Side chain choices for a minibinder against a ChlI-like domain

The starting design is a 77-residue minibinder set against a bacterial magnesium chelatase ChlI-like catalytic domain-containing protein. All structures and changes in binding described here are computed predictions, not measurements.

Target sequence: MILIGPPGAGKTMLARRLPSILPPLSLLEALETTKIHSVAGKLSVADALVTVRPFRSPHHTISDVALVGGGTNPQPGEISLAHNGVLFLDELPEFKRSVLEVMRQPLEERRISISRAKFTVDYPSSFMLVASMNP

Starting binder: SFSKREARRRLERLMNKVRRGERLSRGDKREILRIFESSPQLPQSARIAIRMHDRGEINNAEFVRALEIILEMLEAM

Here is the predicted structure of the unmutated complex.
């Protein structure tokens, strides 16, 4: 889905409301999302189960590693954190080509591989892609 | 509370009962909750899965899959 309009048209506010109008998470969707966010350290002790579809809005200056995931102890990136939710790319033309190219696998296969020297981990990455741009 | 290895062994026995089409007893359901008791949030997730399975809202395969995911969260702690 692409949102086209001038600056200040409310594109970001519209995108942030999309999780609330999507069908509720099923039990298995909620558990899969909770597992990913727990591994990333994004859950508080009070959160037993993610019940709201995630919303991720990385800035266009994001690195490939922050988007895809990785590091010494491989961590899920923004693509994986958007699983069962919304990934919002604000100002799509501002994103580097390399960033857009790594989006191919999750869009086509609904999973993403995170590689470390001798270790590869696959995360599910089924999300609604929402992009914004000016005319 | 159980070690991660003991938790997996105990839960695998119960998941195998469900895979075979056997009903879980009240004691079996209490054991599931005891397996996850070391975490403040995991027993609630297990209670939800048990309740939905009892109501027929999820089938045996979905129930086993849910328990496996909760066990994986326990093992990652």

Binder helix 4 lies against a helical stretch of the target. Its E62 and R65 rest on target L28, I69 and I70 cover target L31, E72 forms a salt bridge with target K35, and M73 lies against target T34 and K35. From helix 3, M52 meets target L27, while Q44 touches A48 in a target loop and S45 hydrogen bonds to that alanine's backbone. Q41, in a binder loop, sits against target D47 and A48.

Each candidate is one binder mutation made on the template, meaning the best design so far, and is ranked against it for predicted binding.

1. E to W at position 72 ranks lower than the starting design. The glutamate lies along target K35 and pairs with its positive charge, whereas the tryptophan version cannot be placed on the target with confidence. An indole cannot form that salt bridge, which is a likely cause.

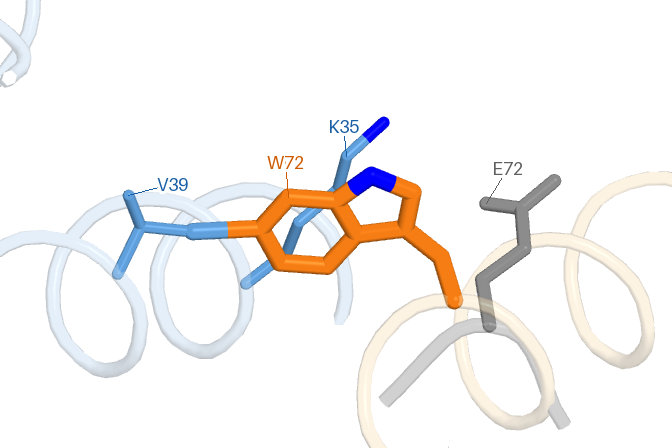
E to W at position 72 beside target K35 and V39, with the old side chain gray, the new one orange and target residues blue. In every panel, a dashed line is a polar contact in that particular model; the text follows the consensus of the predictions, so the two can differ.

2. With E to L at position 62, the candidate ranks lower. E62 rests on target L28, so leucine might seem a natural partner, yet no reliable binding mode emerges. The glutamate's charge or shape may matter in a way this contact does not reveal.

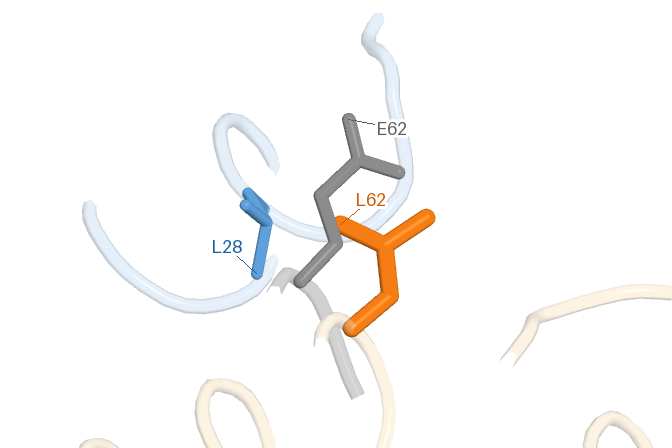
E to L at position 62, shown with target L28.

3. I to R at position 69 ranks far lower. The isoleucine makes a hydrophobic contact with target L31, and with arginine the arrangement of the complex becomes uncertain. Burying a charged group against leucine is probably costly.

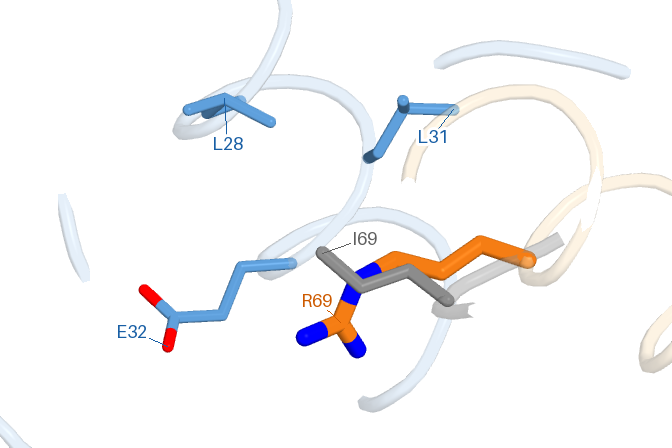
I to R at position 69 near target L28, L31 and E32.

4. Changing R to M at position 65 lowers the rank. Arginine lies against target L28, and although methionine could in principle offer similar nonpolar contact, the prediction settles on no dependable placement. This suggests that the charged end of arginine contributes something too.

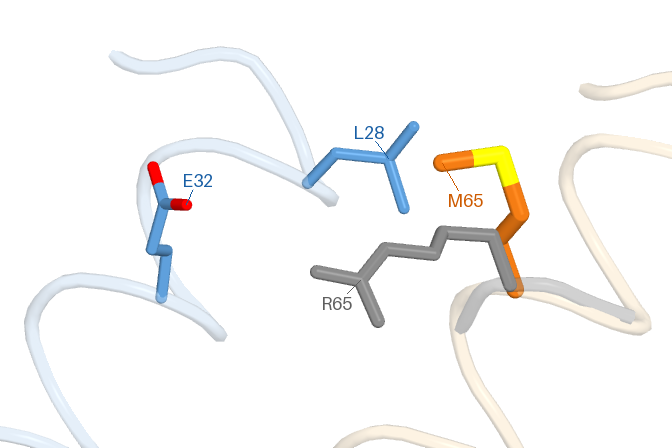
R to M at position 65, with target L28 and E32.

5. I to V at position 69 ranks lower. Valine is still branched and hydrophobic but is one carbon smaller, and the contact with target L31 gives way to an uncertain fit. Together with the larger drop for arginine, this implies that the position needs both nonpolar character and enough reach.

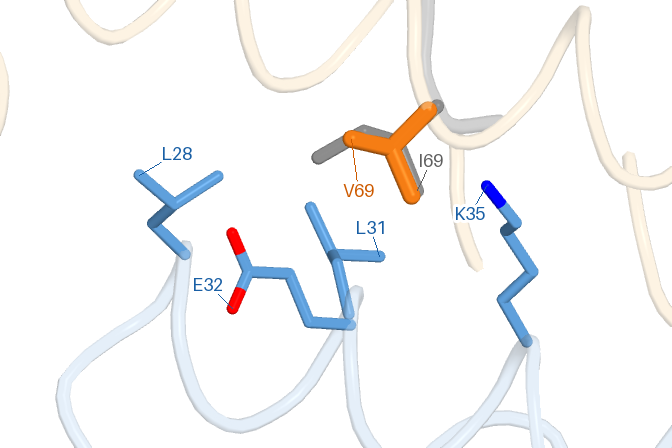
I to V at position 69 among target L28, L31, E32 and K35.

6. Q to R at position 41 ranks higher and becomes the template. Glutamine only leans on target D47 and A48. Arginine keeps those contacts, adds target L43, and hydrogen bonds to target S38 and the backbone of S44 and D47. Its length and its several hydrogen bond donors seem well suited to a loop, where backbone carbonyls are often free to accept them.

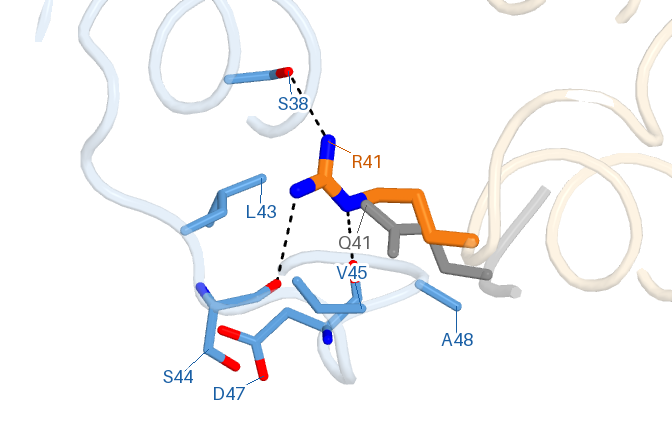
Q to R at position 41 with target S38, L43, S44, D47 and A48.

7. R to M at position 41 ranks lower than the new template. Methionine touches only target A48, giving up the hydrogen bonds and the contacts with target L43 and D47. A long, flexible side chain is apparently not enough without the polar tip.

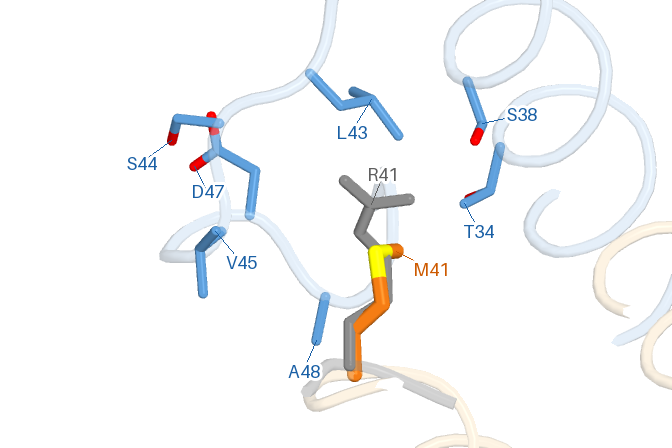
R to M at position 41 beside target S38, L43, D47 and A48.

8. For R to W at position 41, the rank is far lower. Tryptophan does find surface to cover, meeting target T34, S38, L43 and A48, but it makes none of arginine's hydrogen bonds. The likely lesson is that bulk cannot replace polar pairing at this loop.

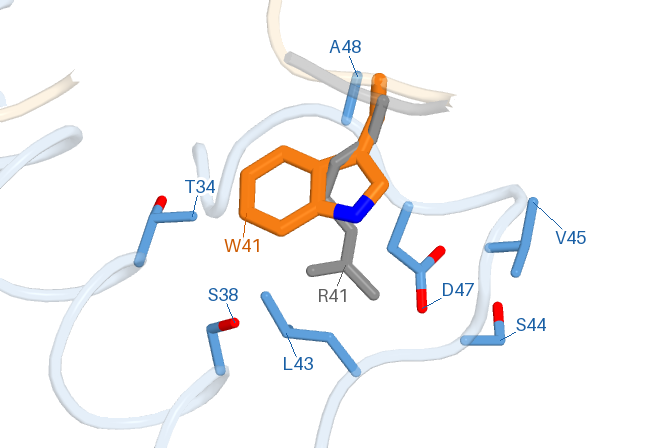
R to W at position 41 near target T34, S38, L43 and A48.

9. R to Y at position 65 ranks far lower. Where arginine rests on target L28, tyrosine leaves the binder without a convincing docked position. It removes the charge, as methionine does, and its rigid ring may also be harder to accommodate.

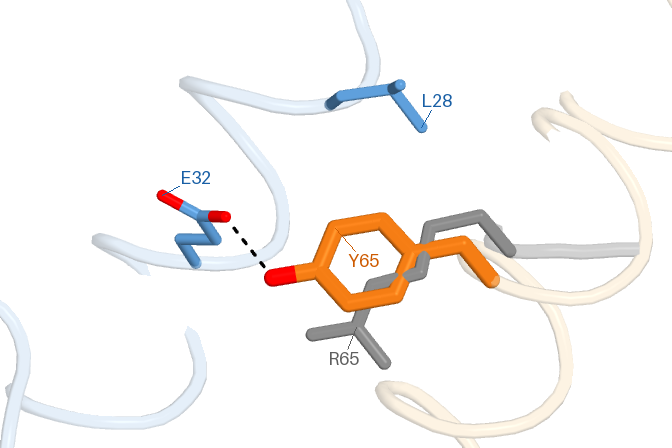
R to Y at position 65 alongside target L28 and E32.

10. I to V at position 58 ranks higher, and the template now carries R41 and V58. Both side chains at this binder loop position touch target L27. Elsewhere, binder I48 gains a contact with target L49, while binder R41 loses its hydrogen bond to the backbone of target D47. The smaller residue may let the binder settle a little differently, though the local contact alone does not explain the gain.

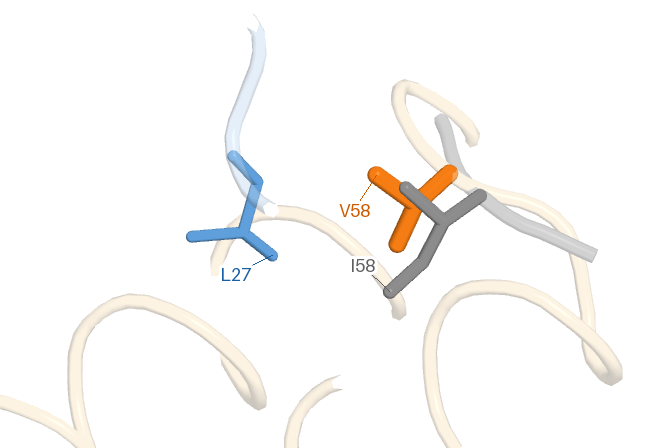
I to V at position 58 next to target L27.

11. The candidate with R to F at position 65 ranks far lower. Arginine's contact with target L28 is again replaced by a poorly defined complex. Phenylalanine and tyrosine both fare badly, so the tyrosine hydroxyl is unlikely to be the problem. Lost charge, with a further penalty for a ring, would fit all three replacements.

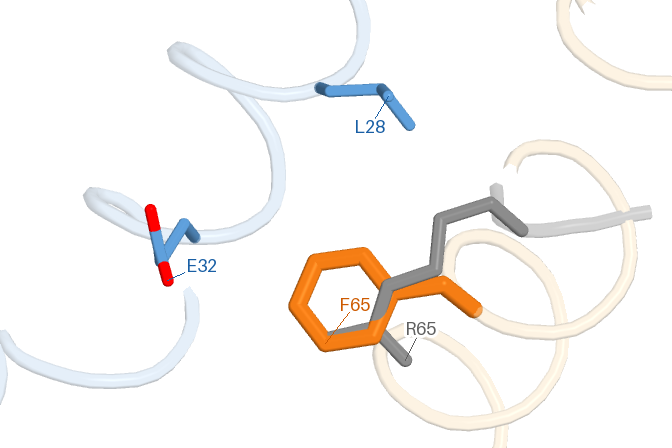
R to F at position 65, shown with target L28 and E32.

12. R to W at position 41, this time on the template containing V58, ranks far lower. Here arginine hydrogen bonds to target S38 and lies against L43 and A48, while tryptophan retains only A48. Binder E72 gains packing against target K35, but binder V58 comes away from target L27. A large drop in both backgrounds supports the idea that arginine's hydrogen bonding matters.

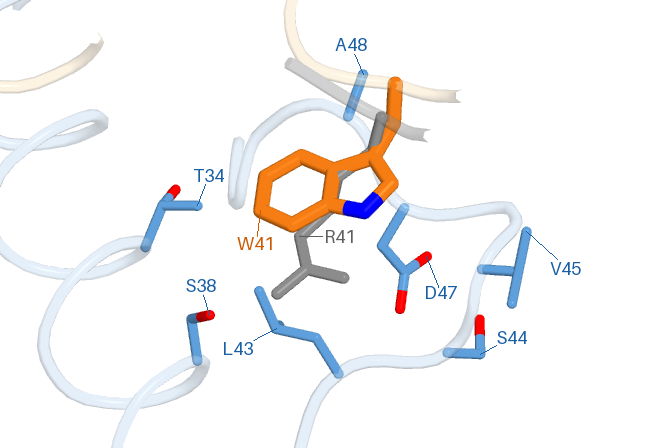
R to W at position 41 with target S38, L43, D47 and A48.

13. E to K at position 72 ranks far lower. The mutation swaps the salt bridge partner of target K35 for another positive charge, and no trustworthy bound arrangement results. Repulsion is a plausible reason, and together with the tryptophan result it points to a need for an acidic residue here.

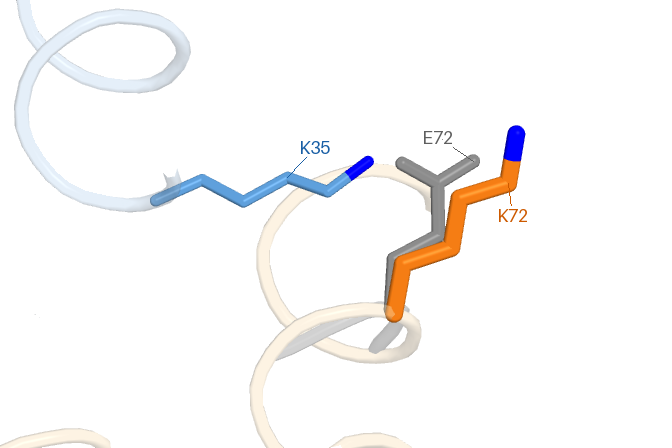
E to K at position 72 beside target K35.

14. Going from M to L at position 73 sends the candidate far lower in rank. Methionine lies across target T34 and K35, whereas the leucine version has no clear placement. Both are hydrophobic, so shape is the probable issue: a slender, unbranched chain can reach along a surface where a shorter, forked one may not fit.

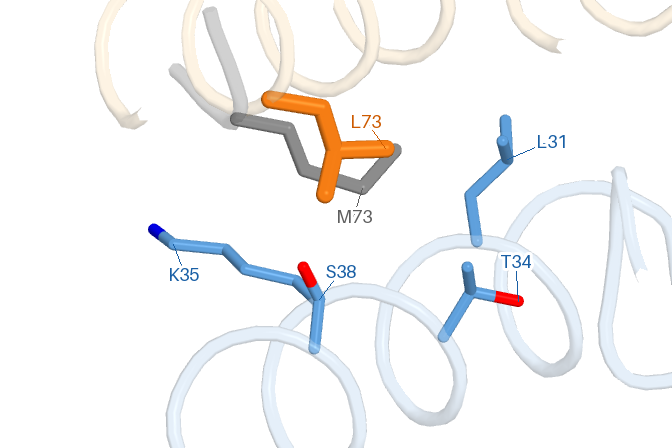
M to L at position 73 among target L31, T34, K35 and S38.

15. M to H at position 52 ranks higher, joining R41 and V58 in the template. Histidine sits against target L27 just as methionine does, with no new hydrogen bond to the target, so the contacts do not account for the improvement. A compact ring may cover the leucine while tolerating solvent better, but that is conjecture.

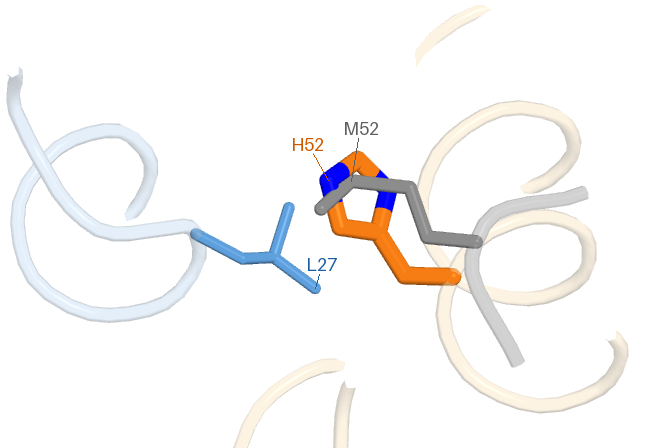
M to H at position 52 next to target L27.

16. E to L at position 62, made on this updated template, ranks far lower. Glutamate rests against target L28, but leucine only grazes it, and binder V58 also loses its contact with target L27. As in the starting background, the more hydrophobic residue brings no benefit, perhaps because glutamate helps keep this end of the interface seated.

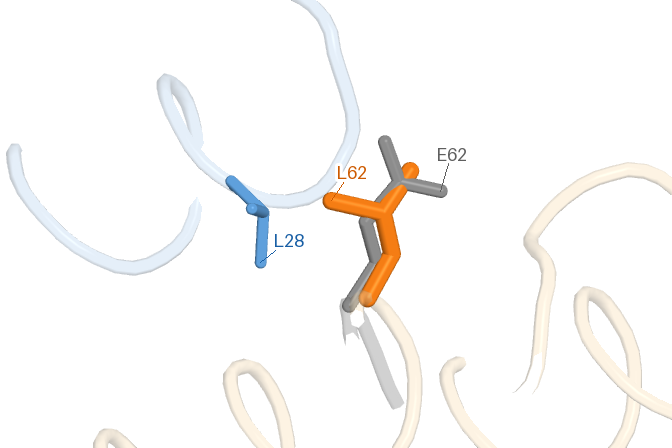
E to L at position 62 beside target L28.

The best design overall is candidate 15, which combines Q to R at position 41, I to V at position 58 and M to H at position 52. It ranks far higher than the starting design in predicted binding, and its interface is modelled with confidence.

Final binder: SFSKREARRRLERLMNKVRRGERLSRGDKREILRIFESSPRLPQSARIAIRHHDRGEVNNAEFVRALEIILEMLEAM

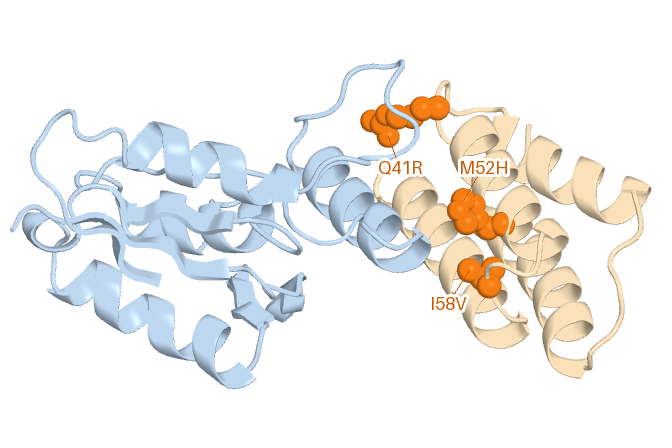
The whole final complex, with the target pale blue, the binder pale orange and the side chains that differ from the start as orange spheres.

Along the target's helical face, the predictions favor keeping binder helix 4 as it starts. That means isoleucine at 69 against target L31, an acidic residue at 72 opposite target K35, and flexible methionine at 73 across target T34 and K35. Around target L28, binder E62 and R65 are preferred to every uncharged replacement tried, even though their partner is a leucine.

At the target loop, the predictions favor arginine at binder position 41, a long hydrogen bond donor that in the final model bonds to target S38 and touches L43 and D47. Beside target L27, they favor histidine at 52 and valine at 58, for less clear reasons. Binder P40, Q44, S45, I48 and I70 also contact the target, but their preferences are untested.

The changes to avoid, going by these predictions, are hydrophobic replacements at 41 or 62, uncharged and especially aromatic residues at 65, a charged or shorter residue at 69, loss or reversal of the charge at 72, and leucine at 73.